# Fitting an antibody to the KAT2A bromodomain

This site on the bromodomain of the human histone acetyltransferase KAT2A poses a mixed chemical problem. Acidic side chains share the surface with an arginine, among tyrosines, prolines and a tryptophan. A binder has to cover those rings while accommodating charges of both signs.

Target sequence: KDPDQLYTTLKNLLAQIKSHPSAWPFMEPVKKSEAPDYYEVIRFPIDLKTMTERLRSRYYVTRKLFVADLQRVIANCREYNPPDSEYCRCASALEKFFYFKLKEG

Starting antibody Fv: VH: QVQLVQSGAEVKKPGSSVKVSCKASGYTFTADAISWVRQAPGQGLEWIGGIYIRDGRANYNAKFQGRVTITVDKSTTTAYMELSSLRSEDTAVYFCARRDGPRSVEGMDVWGQGTTVTVSS VL: DIQMTQSPSSLSASVGDRVTITCKASQSINKWLAWYQQKPGKAPKFLIYAASNRASGVPDRFSGSGSGTDFTLTISSLQPEDFATYFCQQSYIYPRTFGQGTKLEIK

In silico complex, binder last:
């Protein structure tokens, strides 16, 4: 595929994800001061700001790499937080949204 | 200082309602959640329910669902718990508490001073 | 609802003693267990979260351990200010539920 077409497609998709009402827990890296044990539990952290930076640096040379980072945002949330928490509720809503968008193409 | 200040003691008759307020200060109110817990004389702690301030979603202990309403007023940074159809067994100290920060640690790190509600005829 | 059972219900100890309080959940709650300290006439004080993490300002003589269904609060060297009632609380699912409490008294 055309690398510039992929870049534009992923940029638009990431913008839609970041605008979702349930995206707010995932916008920036988790602060150690607010969750001291987070980086002991979560070995491969990822967030939407870091994904934006990776997009800009052309790290996402395939759609698969982009989707893997999105899936890891959700998986990390479920690993760290209790299942009925506000954060896990947001993760499930966001996951439903981005799989719907991926099906649209 | 992070602080939760509750309304004063109430003496109520059976069948009536009580509304307890919980004024928050010293932190970003909308980034957090408020829980309500009660303690009958000489008894343990009982979770009543809680509310996520950001979206107003409340969760209730089924024991109290139908009789309790938890609300917030973001402009005054105040949470409310209203309990209706009061009975003598509702006599207790009612506490509000903040969930531990914006992270899903799910502990109650700051507590109000408590509001004594006495239900008697 | 997840039932939380503490033992013992009460305990007498001396300043300097090591004390252990246990909390058992009726089903697995992973690590989602908090401990609170309550003195008479006062609101509970947050002590431990996620089974083993001390809340801000809590002395390091307080430690928590456990996962699944069995949890322990340990005070390594009891101080005069530690005489209180201790409660565990699960935060795994709603409704949040507390243990019945453990009263720690001076011997």
């Amino acid at each position: 595929k055309d690398p510039d077409q992929l870049y534009t497609t992923l940029k638009n998709l990431l913008a839609q994800i970041k605008s979702h009402p349930s995206a707010w827990p995932f916008m920036e890296p988790v602060k150690k001061s607010e969750a001291p044990d987070y980086y002991e539990v979560i070995r491969f952290p990822i967030d939407l700001k870091t994904m934006t930076e990776r997009l800009r640096s052309r790290y996402y040379v395939t759609r698969k790499l982009f989707v893997a980072d999105l899936q890891r945002v959700i998986a990390n949330c479920r690993e760290y937080n209790p299942p009925d928490s506000e954060y896990c509720r947001c993760a499930s809503a966001l996951e439903k949204f981005f799989y719907f968008k991926l099906k649209e193409g | 200082q992070v602080q939760l200040v509750q309304s004063g003691a109430e003496v109520k008759k059976p069948g009536s309602s009580v509304k307890v307020s919980c004024k928050a200060s010293g932190y970003t109110f909308t980034a957090d959640a408020i829980s309500w817990v009660r303690q009958a004389p000489g008894q343990g702690l009982e979770w009543i329910g809680g509310i996520y301030i950001r979206d107003g979603r409340a969760n209730y202990n089924a024991k109290f669902q139908g009789r309790v309403t938890i609300t917030v007023d973001k402009s005054t940074t105040t949470a409310y718990m209203e309990l209706s159809s009061l009975r003598s067994e509702d006599t207790a100290v009612y506490f509000c508490a903040r969930r531990d920060g914006p992270r899903s640690v799910e502990g109650m790190d700051v507590w109000g001073q408590g509001t004594t509600v006495t239900v008697s005829s | 609802d997840i039932q939380m059972t503490q033992s013992p219900s009460s305990l007498s100890a001396s300043v300097g003693d090591r004390v252990t309080i246990t909390c058992k959940a009726s089903q697995s709650i992973n690590k989602w267990l908090a401990w609170y300290q309550q003195k008479p006439g006062k609101a509970p004080k947050f002590l431990i979260y996620a089974a083993s993490n001390r809340a801000s300002g809590v002395p390091d003589r307080f430690s928590g351990s456990g996962s699944g269904t069995d949890f322990t609060l340990t005070i390594s060297s009891l101080q005069p200010e530690d005489f209180a009632t201790y409660f565990c609380q699960q935060s795994y699912i709603y409704p949040r539920t507390f243990g019945q409490g453990t009263k720690l008294e001076i011997k």

All structures and binding effects here came from computation rather than measurement. HC and LC mark the antibody's heavy and light chains, each numbered sequentially rather than by an antibody scheme, and residues without a chain label belong to the target. Each variant was made from the baseline, the best design up to that point.

## 1. HC Arg103 and HC Ser104

Proline in place of HC Arg103, with glycine in place of HC Ser104, left predicted binding about the same. In CDR-H3, the arginine had rested against Val30 and the serine had no steady partner. The proline lay against Tyr87, and the glycine backbone hydrogen-bonded to Asn81. Salt bridges from HC Arg99 to Glu86 and LC Arg96 to Asp84 disappeared, perhaps cancelling those gains. Neither edit was kept.

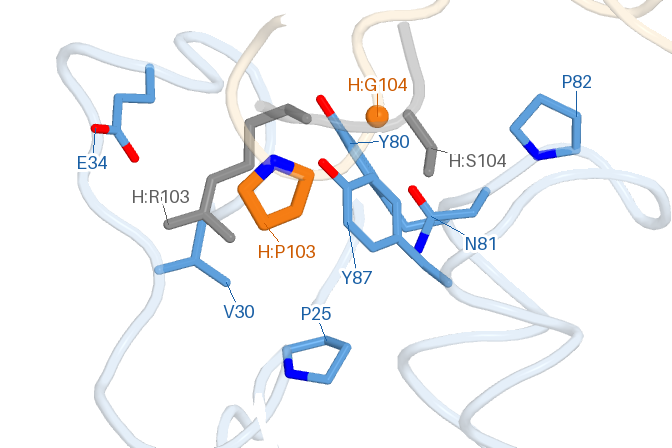
Proline and glycine (orange) in place of HC Arg103 and HC Ser104 (gray), with target residues including Val30, Asn81 and Tyr87 (blue). Each close-up shows one of several predicted models, with close polar atoms joined by dashes; the text goes by what most predictions agree on, which may be fewer bonds.

## 2. HC Arg57

Threonine in place of HC Arg57 was predicted to boost binding slightly. This CDR-H2 arginine had pressed against Arg89, bringing positive charges together. Neutral threonine kept the contact, probably relieving the repulsion, and this variant became the baseline.

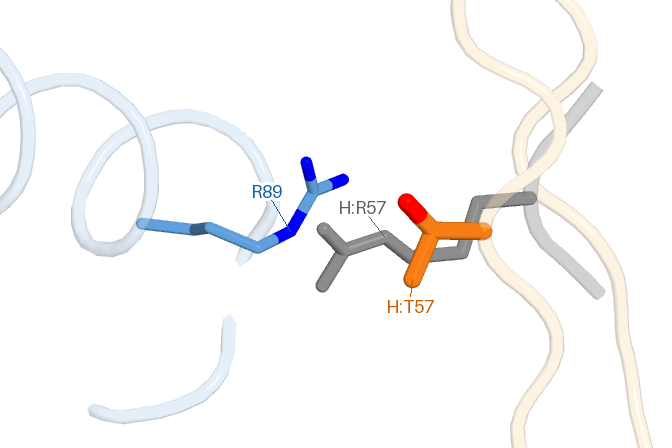
Threonine in place of HC Arg57, beside target Arg89.

## 3. LC Ile93

With arginine in place of LC Ile93, predicted binding diminished. The CDR-L3 isoleucine had packed against Asp84, whereas the arginine only grazed Pro83 and Asp84 despite its complementary charge. The salt bridge from LC Lys31 to Asp37 also broke, and new CDR-H3 contacts apparently did not compensate. The baseline stood.

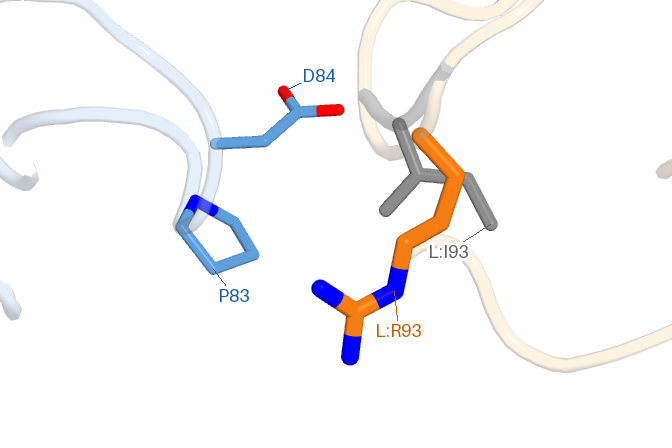
Arginine in place of LC Ile93, with target Pro83 and Asp84.

## 4. LC Ser91 and LC Ile93

Leucine in place of LC Ser91, together with arginine in place of LC Ile93, was predicted to boost binding. This time the arginine lay along Pro83 and formed a salt bridge with Asp84. The leucine, like the serine before it, hardly reached the target. Since arginine alone had hurt the same baseline, leucine may have helped indirectly by positioning the loop, although it was never tried alone. Both edits were carried forward.

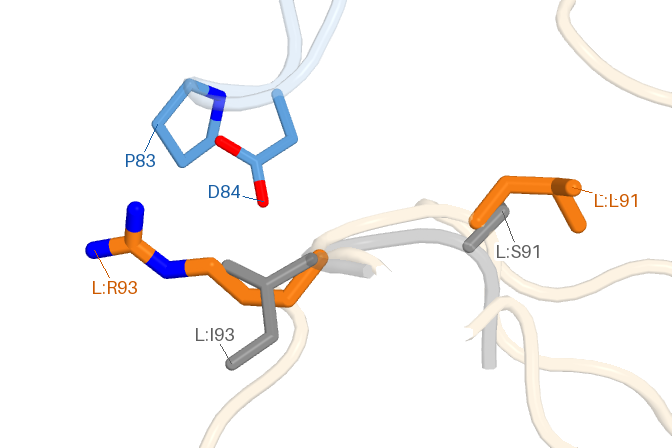
Leucine and arginine in place of LC Ser91 and LC Ile93, with target Pro83 and Asp84.

## 5. HC Arg103

On its own, proline in place of HC Arg103 was predicted to diminish binding sharply. The arginine had touched Val30, Glu34 and Tyr87; proline exchanged Glu34 for Tyr80. Farther away, Asp84 lost its salt bridge with LC Arg93 and its backbone hydrogen bond with LC Tyr92. That disturbance may have mattered more than the local exchange. The edit was dropped.

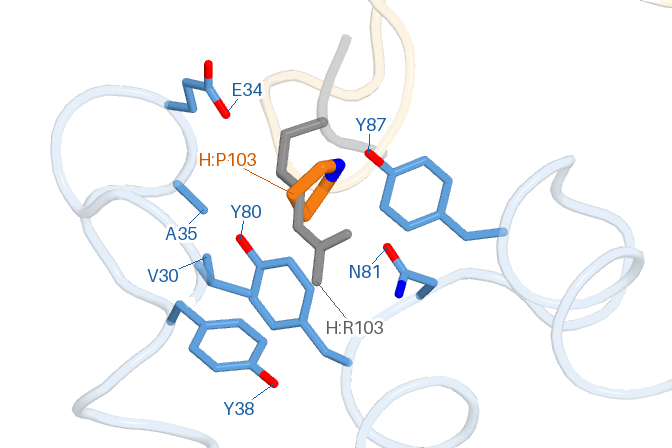
Proline in place of HC Arg103, with target Val30, Glu34, Tyr80 and Tyr87.

## 6. HC Pro102

Valine in place of HC Pro102 diminished predicted binding. The proline's backbone had hydrogen-bonded to Tyr87, while valine merely brushed Glu34. The links from LC Tyr92 and LC Arg93 to Asp84 vanished too. Proline restricts the backbone, so it may have held CDR-H3 in a shape that suited the wider interface. It stayed.

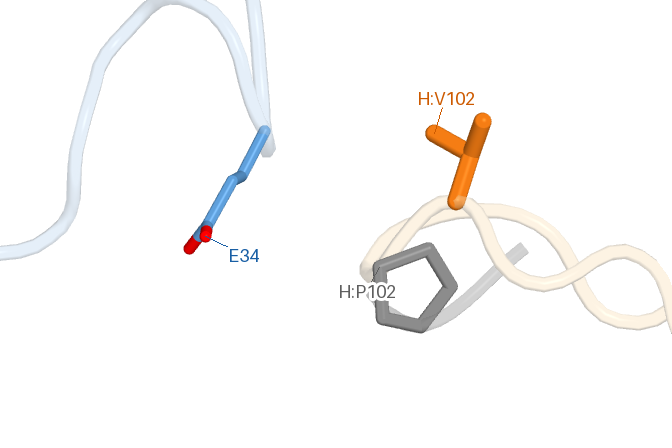
Valine in place of HC Pro102 near target Glu34, with the old binder overlaid on the new pose.

## 7. LC Tyr92 and LC Tyr94

Phenylalanine in place of LC Tyr92, plus glutamate in place of LC Tyr94, was predicted to diminish binding greatly. Phenylalanine still met Pro83 but lost the backbone hydrogen bond to Asp84. Glutamate kept its own backbone bond to Asp84, yet put a negative charge where a ring had covered that acid. Repulsion is a plausible cause, though the edits were not separated. Both were discarded.

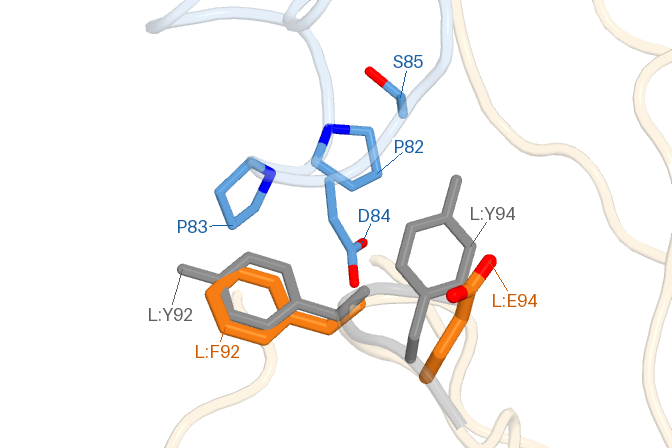
Phenylalanine and glutamate in place of LC Tyr92 and LC Tyr94, with target Pro82 through Ser85.

## 8. HC Thr57

A boost in binding was predicted for tyrosine in place of HC Thr57. Both side chains touched Arg89, but an aromatic ring offers arginine a broader surface and possibly a cation–π attraction. Elsewhere, HC Val105 settled against Pro82, and LC Lys31 gained packing and a hydrogen bond with Tyr80. This became the baseline.

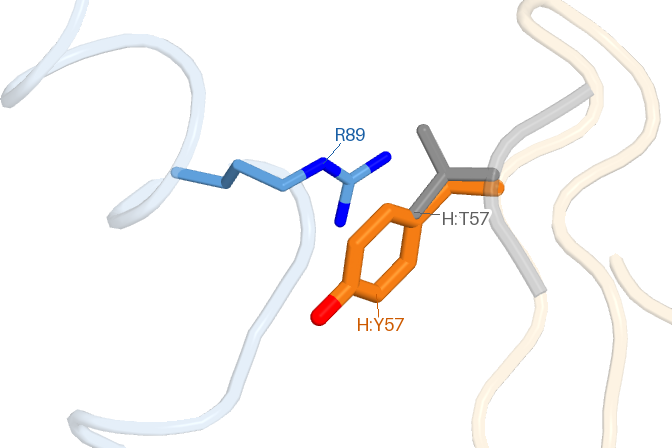
Tyrosine in place of HC Thr57, beside target Arg89.

## 9. HC Arg103

On this baseline, proline in place of HC Arg103 made little difference to predicted binding. The arginine had lain against Tyr80 and Tyr87 and hydrogen-bonded to Asn81; proline met Glu34 and Pro36 instead. Unlike in variant 5, the light chain's links to Asp84 survived, which may explain the tolerance. The edit was not adopted.

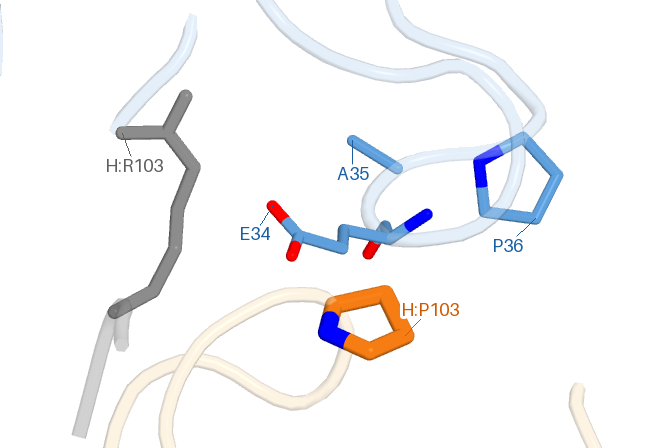
Proline in place of HC Arg103 near target Glu34, Ala35 and Pro36, with the old binder overlaid on the new pose.

## 10. HC Arg54

Tyrosine in place of HC Arg54 was predicted to diminish binding severely. Both residues packed against Trp24 from CDR-H2. Elsewhere, hydrogen bonds changed partners and HC Val105 left Pro82, but these shifts do not readily explain so large a loss. The arginine was retained.

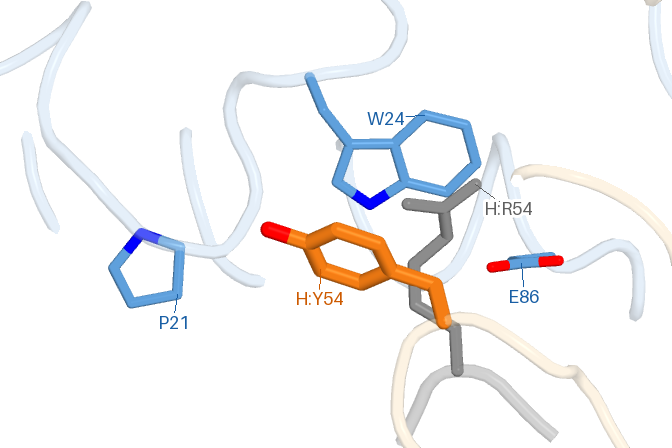
Tyrosine in place of HC Arg54, with target Pro21, Trp24 and Glu86.

## 11. HC Arg99 and HC Arg103

Predicted binding held roughly steady with leucine in place of HC Arg99 and proline in place of HC Arg103. By now HC Arg99 had no lasting target contact, and leucine made none. Proline kept Tyr87 but gave up Tyr80 and Asn81, perhaps offset by a new salt bridge from HC Arg54 to Glu86. The baseline was unchanged.

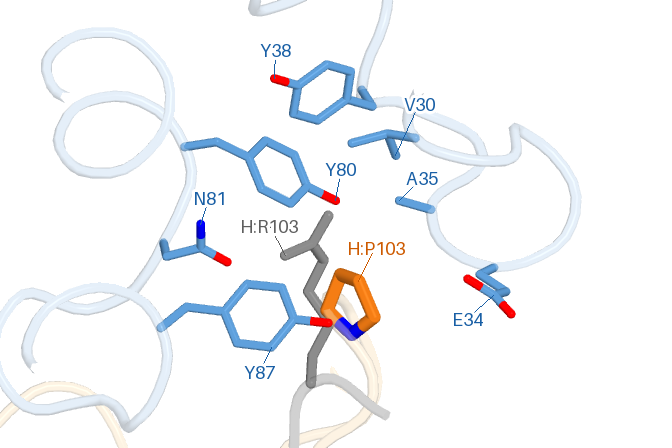
Proline in place of HC Arg103, with target Tyr80, Asn81 and Tyr87.

## 12. HC Ala58 and HC Arg103

Threonine in place of HC Ala58, paired with proline in place of HC Arg103, was predicted to be about neutral. Neither alanine nor threonine engaged the target steadily from CDR-H2. Proline lay against Trp24 and Tyr87, while HC Ser104 hydrogen-bonded to the Glu34 backbone, possibly making up for the arginine's bond to Asn81. Neither edit went forward.

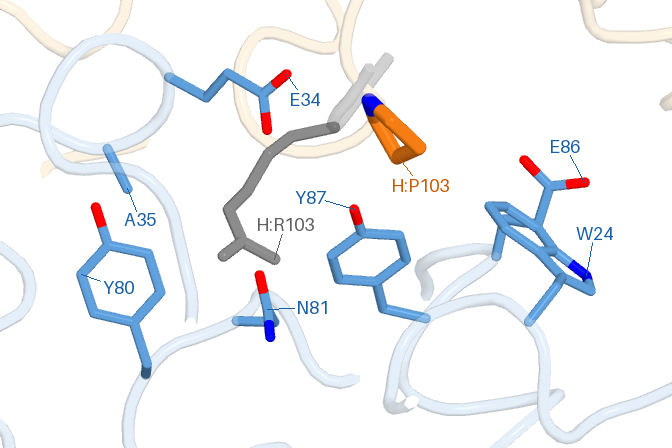
Proline in place of HC Arg103, with target Trp24, Glu34, Asn81 and Tyr87.

## 13. LC Arg93

Aspartate in place of LC Arg93 greatly diminished predicted binding. The arginine had covered Pro83 and paired with Asp84. The new complex could not be modelled reliably, so its contacts are unknown, but replacing a salt bridge with neighbouring acids would be expected to cause repulsion. The arginine stayed.

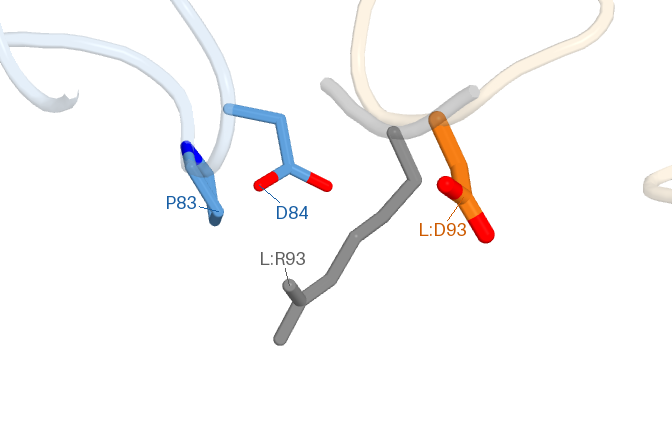
Aspartate in place of LC Arg93, with target Pro83 and Asp84.

## 14. HC Pro102

Glycine in place of HC Pro102 was predicted to diminish binding. Proline had touched Glu34 and hydrogen-bonded to Tyr87, whereas glycine only skimmed the surface. Variants 9, 11 and 12 had lost that bond at no clear cost, so loop shape seems the likelier explanation, as with valine. The edit was set aside.

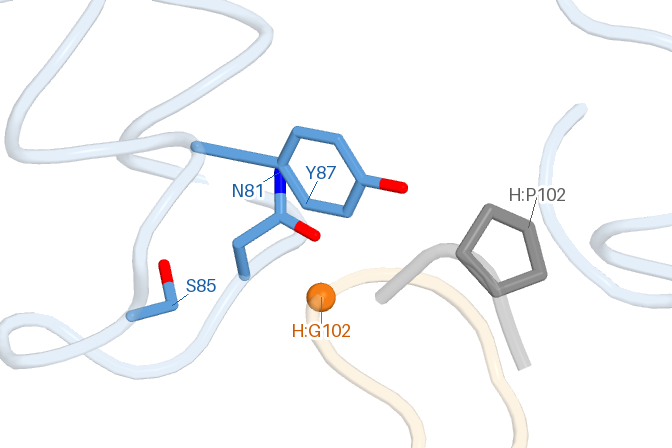
Glycine in place of HC Pro102 near target Asn81, Ser85 and Tyr87, with the old binder overlaid on the new pose.

## 15. LC Tyr92

With arginine in place of LC Tyr92, predicted binding diminished steeply. The tyrosine had covered Pro82 and Pro83 while its backbone bonded to that of Asp84. No dependable arrangement emerged for the variant, but aromatic rings pack well against prolines, and a flexible, charged side chain was probably a poor substitute. The baseline remained.

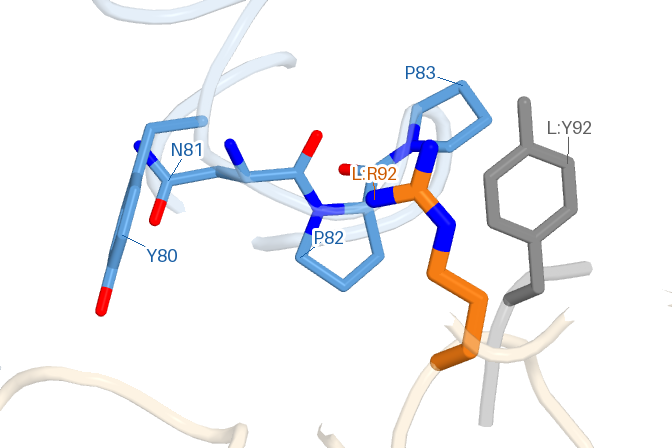
Arginine in place of LC Tyr92, with target Tyr80 through Pro83.

## The resulting design

Variant 8 was the best overall, with a confidently modelled interface and far better predicted binding than the start. It carried tyrosine in place of HC Arg57, leucine in place of LC Ser91 and arginine in place of LC Ile93.

Final sequence: VH: QVQLVQSGAEVKKPGSSVKVSCKASGYTFTADAISWVRQAPGQGLEWIGGIYIRDGYANYNAKFQGRVTITVDKSTTTAYMELSSLRSEDTAVYFCARRDGPRSVEGMDVWGQGTTVTVSS VL: DIQMTQSPSSLSASVGDRVTITCKASQSINKWLAWYQQKPGKAPKFLIYAASNRASGVPDRFSGSGSGTDFTLTISSLQPEDFATYFCQQLYRYPRTFGQGTKLEIK

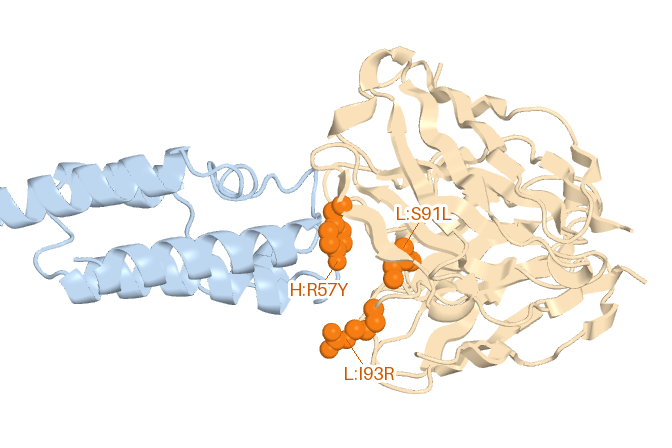
The final complex, with the target pale blue, the binder pale orange and the changed side chains as orange spheres.

## What this target wants

The predictions favor a CDR-L3 fitted closely to Pro82, Pro83 and Asp84: tyrosines at LC 92 and 94 for packing and backbone hydrogen bonds, and arginine at LC 93 for a salt bridge, provided leucine accompanies it at LC 91. LC Lys31 and LC Trp32 covered Tyr80 but were never varied.

On the heavy chain, they favor a neutral residue at HC 57 facing Arg89, with tyrosine preferred over threonine, along with arginine at HC 54 beside Trp24 and proline at HC 102. Arginine remains the safer choice at HC 103, where proline was at best tolerated.

They argue against like charges beside Asp84 or Arg89, against removing the ring that covers the target's prolines, and against CDR-H3 edits that loosen the light chain's hold on Asp84.